Q: The starting design is an 83-residue minibinder against an ArpU family transcriptional regulator from Bacillales. How does it sit?

Target: MQDLLVNIDGKATQDAVEDTLRQYRTYMLTTHEEMMPSITAKYTLEMPNYSNIKQSSVENAAVKMADFKQEYLRFLKWFNRGFCKLSKIERQIIFMAYLEVEPMYNYEIYTEMRMSESKYYRIRRRALYKLAIGLGIEVYEHEGVKE

Starting design: DKEKDEMILTLHSRLISLLKLPMFSKKLRVERGAFTFDLMQEVIDAESDEDVDFDEVDERYDDFEKEIKEKAAEEKAEAEAAQ

A model of the two together, with the target as the first chain:
């Protein structure tokens, strides 16, 4: 049996999707309040009036802002496509556990959803795994040369 | 194309605003978020601007938000009456 065929590293894959969820949440919260307003203010209010390069500096700032919006939109579409492949209950669990401004403790989540602890963790693990595959960030394992 | 992209950005901006709103019930806030993700995906999945009724998308969001606000008001009133 070849060690490179379809061996997904479950632990590494879960770590990867949890990191992506934290990055998505952080990016959303900081890009809207601290990054985009600050970048816009810096390019529109703090830009000095350069006699020789004023027009190119303004055009560069406008292009840079357009590039950020386009990359932001591409990122949103990518994440949303993976996230919406989950079932509604799976999306609710991931939303409460990772995306809320104040993420809920696991016991609060399974109490809120009126499910047992063991059922909750089973669904949560499956949701993370499905999300990782839907985003195309699953981590593959192969037996190293050391072995 | 452009109209789909602007709607996606608008819906996502509403999601960010929702994440920062204080609400009586976290469950209801999560329901608004989940609905918003689903609505965004319908716009994303459409093949062109012509396949999307943007006024209907806005109305569906507004109707859902009214429903959630009514549920939140009911939960608040019930909690106050219990005291």

A: The structures and binding effects here are inferred by computation, not observed. Binder helix 1 lays I8, L9 and H12 against a target patch including Y72, L73 and L76, with I16 and L19 on target M28. Helix 2 sets F37 among target Y24, F79, F83, F95 and L99, while D38 forms a salt bridge with target R91.

Q: What does the first trial, H12Q in helix 1, do?

A: The variant is expected to be a much stronger binder and becomes the reference for further substitutions. Histidine hydrogen-bonds to target Y24 and Y72. Glutamine keeps the Y24 bond and trades target M28 for H32, which also gains a hydrogen bond from binder S13. A slimmer, flexible polar group may fit better here.

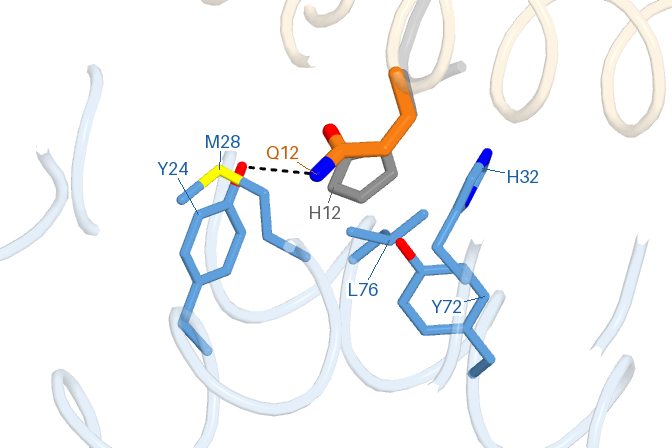
H12Q, with the old side chain gray, the new one orange, and target Y24, H32 and Y72 blue. Each close-up shows one of several predicted models, with close polar atoms joined by dashes; the text follows the consensus of the predictions, so the two can differ.

Q: What about L9V with D38V, one in each helix?

A: The pair is far inferior by the score. V9 keeps target L73 and picks up I39 but loses K69 and Y72, while uncharged V38 cannot bridge to target R91. Either loss could be responsible.

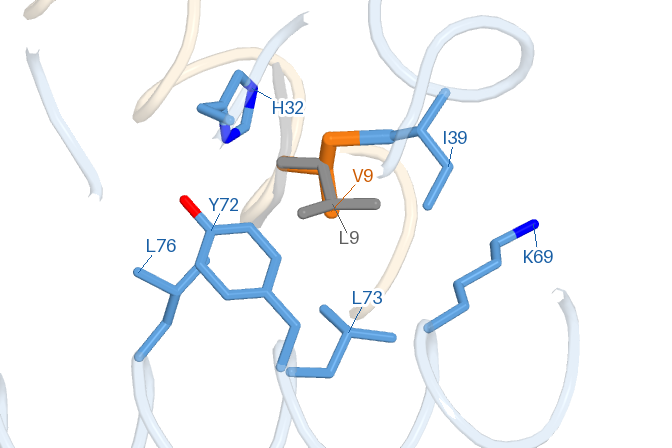
L9V near target I39, K69, Y72 and L73.

Q: And R29F with A34G, in helix 2?

A: This is expected to be a much weaker binder. In the reference, R29 rests on target M104 and A34 grazes target R91. The variant cannot be placed reliably, so its contacts offer no explanation, though glycine may loosen the helix.

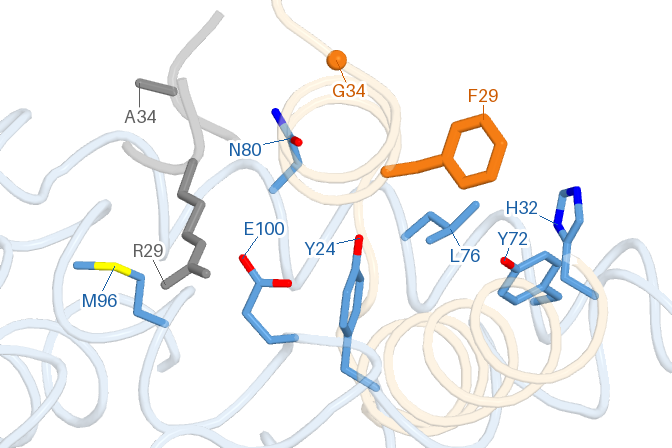
R29F and A34G laid onto the reference pose, with target residues including M96 and E100.

Q: How does L9V fare alongside G33L?

A: It is inferior by the score. In helix 2, L33 settles against target F95, which glycine only brushes, but V9 again loses target K69 and Y72. That loss may outweigh the added hydrophobic contact.

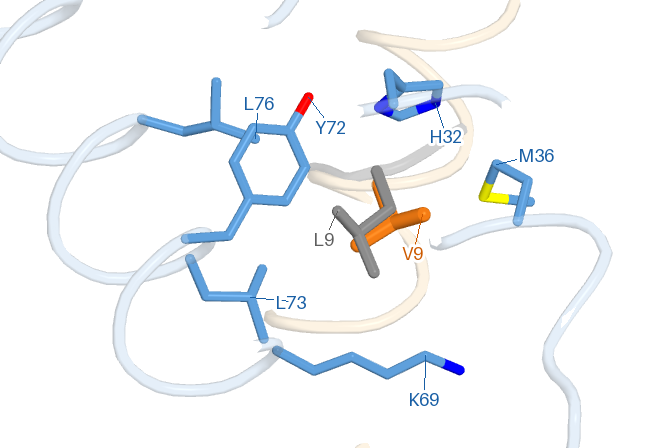
L9V near target M36, K69, Y72 and L73.

Q: What comes of I16F with E31D?

A: A much weaker binder is expected. The bulky F16 keeps target M28 but leaves H32 for L29 and T31, and binder Q12 and S13 also lose target H32. D31 gives up only a faint touch on target Q92, so helix 1 seems the likelier cause.

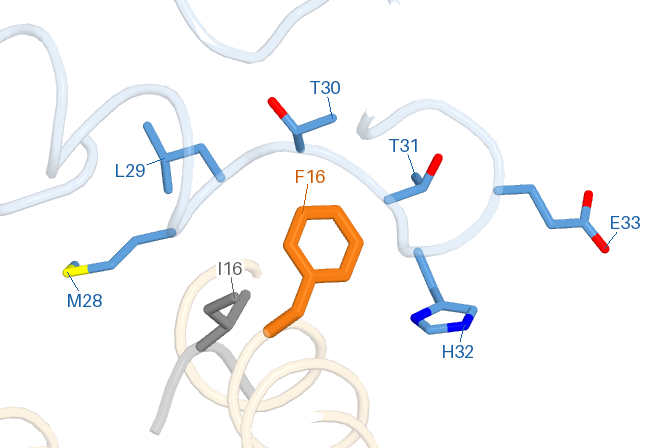
I16F beside target M28, L29, T31 and H32.

Q: And S13R with K20R, in helix 1?

A: By the score, they are far inferior. R13 loses serine's hydrogen bond to target H32 and finds no stable partner. R20 exchanges lysine's salt bridge with target E33 for a bond to the backbone of target L29, so keeping a charge need not keep its pairing.

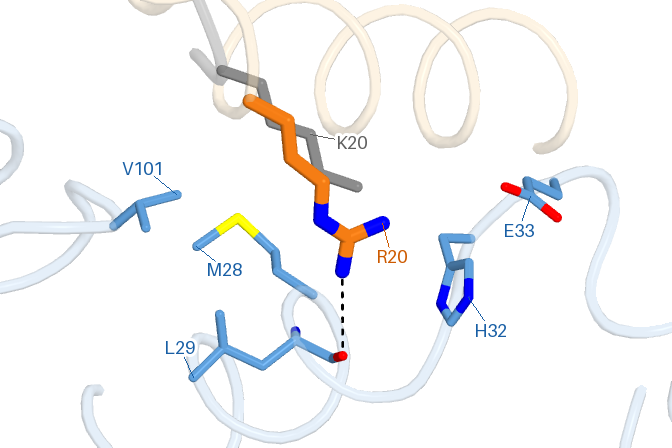
K20R near target L29 and E33.

Q: What does S13Y do alone?

A: It is expected to make a much weaker binder. Tyrosine drops the bond to target H32 and lies against M36, I39 and T40. The binder shifts, and its I8 leaves target L73 and K77. Both substitutions tried here suggest that a large side chain fits poorly.

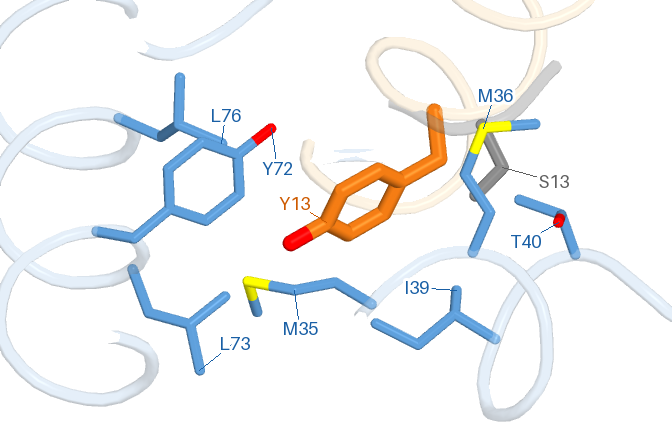
S13Y beside target M36, I39 and T40.

Q: And Q12Y?

A: It is far inferior by the score. Tyrosine keeps glutamine's contacts and adds packing on target Y24 and M28. However, binder I8 loses target L76 and K77, and binder F37 loses its backbone hydrogen bond with target N80. The ring may gain locally at the expense of the wider fit.

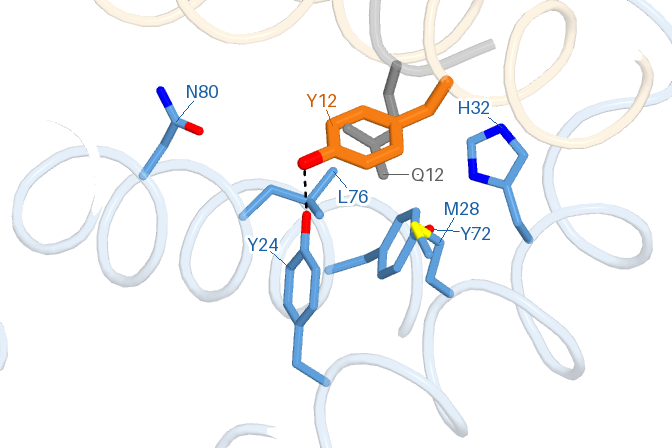
Q12Y among target Y24, M28, H32 and L76.

Q: How do L9F and D38N fare together?

A: The result is expected to be a much weaker binder. F9 retains leucine's partners and adds target H32 and M35. N38 resembles aspartate in shape but is neutral, and the salt bridge to target R91 disappears. That is a plausible cause, though this trial does not isolate it.

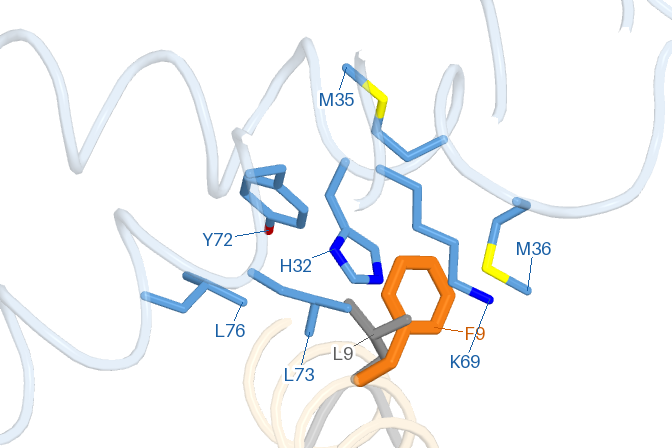
L9F among target H32, M35, K69, Y72 and L73.

Q: What about E6D with R29N?

A: This pair is inferior by the score. Both side chains shorten, perhaps beyond reach of their partners: D6 loses a salt bridge to target K69, and N29 loses target M104. The binder also moves, lifting its I8 off target L73, L76 and K77.

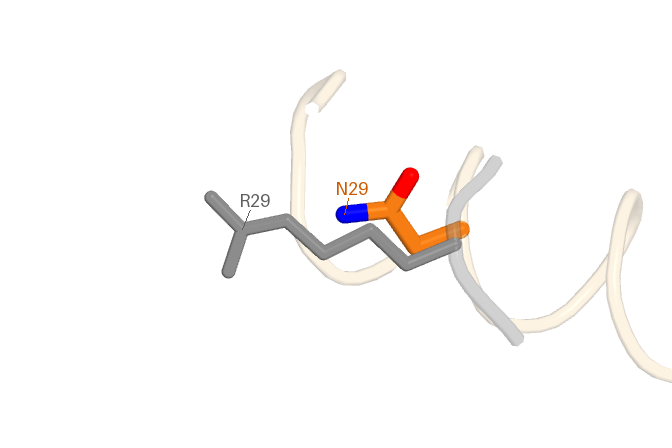
R29N, with the old binder laid onto the new pose and no target residue near enough to draw.

Q: And Q41S, in helix 2?

A: A much weaker binder is expected. Glutamine hydrogen-bonds to target N80 and the backbone of R81, whereas serine keeps only the contact with target C84. Binder F37 also loses its bond to N80. Serine is polar but apparently too short.

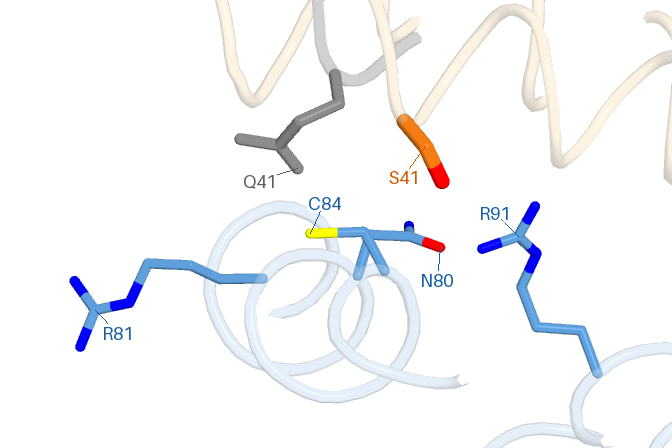
Q41S facing target N80, R81 and C84.

Q: What does D38S do by itself?

A: It is inferior by the score. Serine merely grazes target C84, and the salt bridge to target R91 is gone. As with valine and asparagine here, the result fits a preference for negative charge.

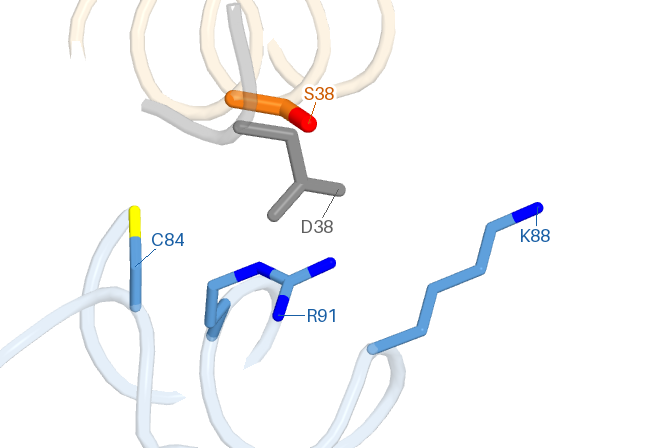
D38S near target C84, K88 and R91.

Q: How about I16K with L19R, in helix 1?

A: The variant is expected to be a much weaker binder. K16 leaves target M28 and H32 for L29, and R19 loses target M28 and F95 with no lasting replacement. Charged groups probably suit this largely hydrophobic patch poorly.

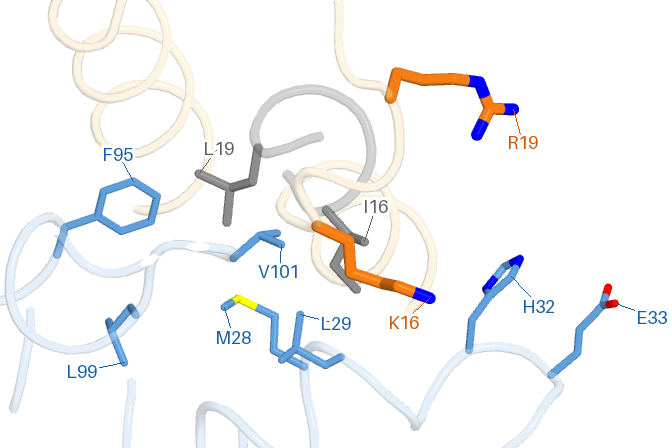
I16K and L19R near target M28, L29, H32 and F95.

Q: And L9Y with M40Q?

A: The score marks it as far inferior. In the reference, L9 lies against target K69, Y72 and L73, and M40 against target N80. The variant's predicted placement is too uncertain to say which change matters.

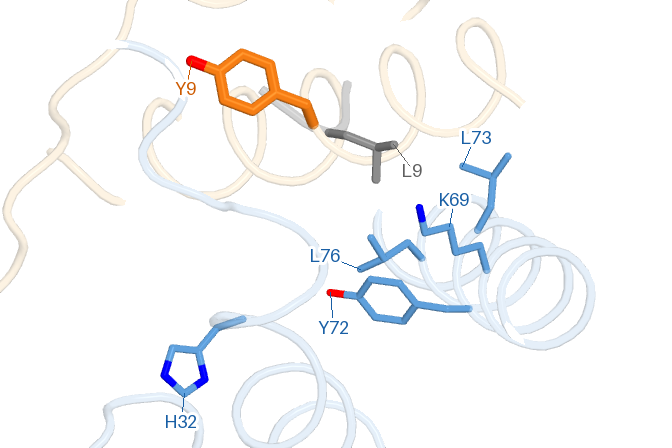
L9Y with target K69, Y72 and L73.

Q: What happens with R32I and A34D, in helix 2?

A: This is expected to be a much stronger binder, and it becomes the reference. I32 gives up arginine's salt bridge to target E100. Where alanine only brushes target R91, D34 makes a salt bridge and a backbone hydrogen bond with it, plus a hydrogen bond to target Q92. These plausibly drive the gain, but neither substitution is tested alone.

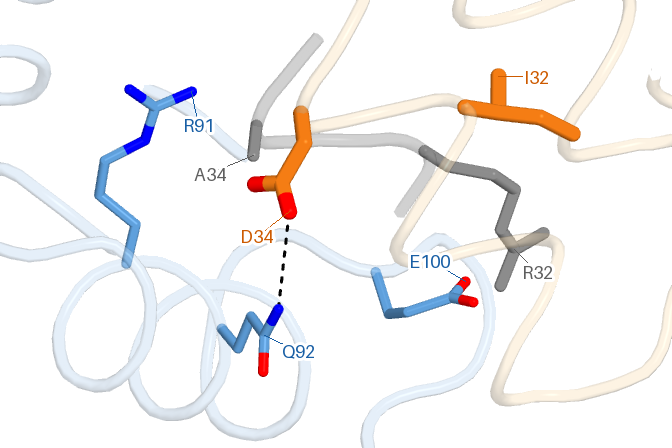
A34D and R32I with target R91, Q92 and E100.

Q: And K26I with K27E, in the same helix?

A: It is about level by the score, so the reference stands. I26 keeps target M104 and adds E112, while position 27 only skims target E112 with either charge. This edge of the interface appears tolerant.

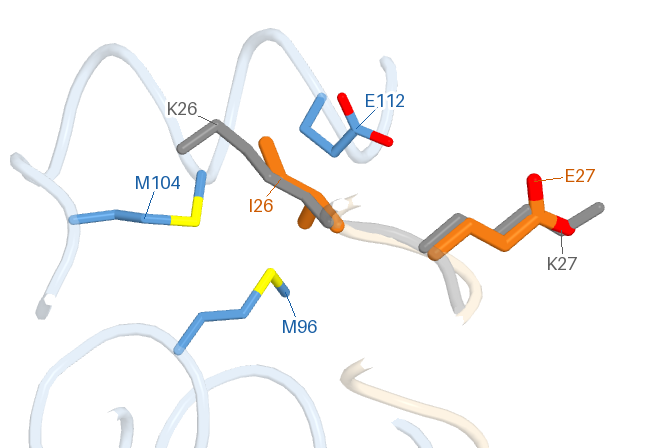
K26I and K27E near target M96, M104 and E112.

Q: Which design is best overall?

A: The one carrying H12Q, R32I and A34D, which is far superior to the start by the score and has a confidently predicted interface.

Final design: DKEKDEMILTLQSRLISLLKLPMFSKKLRVEIGDFTFDLMQEVIDAESDEDVDFDEVDERYDDFEKEIKEKAAEEKAEAEAAQ

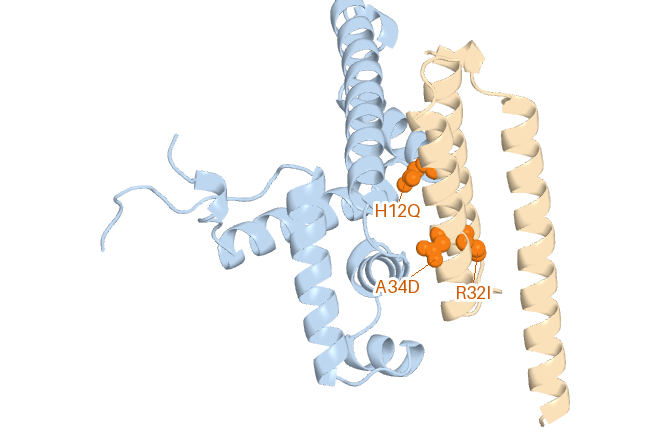
The final complex, with the target pale blue, the binder pale orange and the side chains from H12Q, R32I and A34D as orange spheres.

Q: What does this target want from a binder?

A: On binder helix 2, the predictions favor acidic D34 and D38 facing target R91, and a long polar Q41 reaching target N80 and R81. Binder V30 and F37 supply hydrophobic packing around target F95, though neither is varied.

On helix 1, they favor medium-sized hydrophobic side chains: I8 and L9 around target L73, I16 on target M28, and L19 on target F95. Binder D5 and E6 pair with target K77 and K69. Position 12 does best with a slender glutamine bonding to target Y24, next to a small serine at 13.

They disfavor rings at binder position 12, bulk at 13, a short side chain at 41 and loss of charge at 38. Paired substitutions also suggest, less certainly, keeping leucine at 9 and avoiding positive charges at 16 and 19. Extra contacts at one position are a poor guide when they come with losses elsewhere.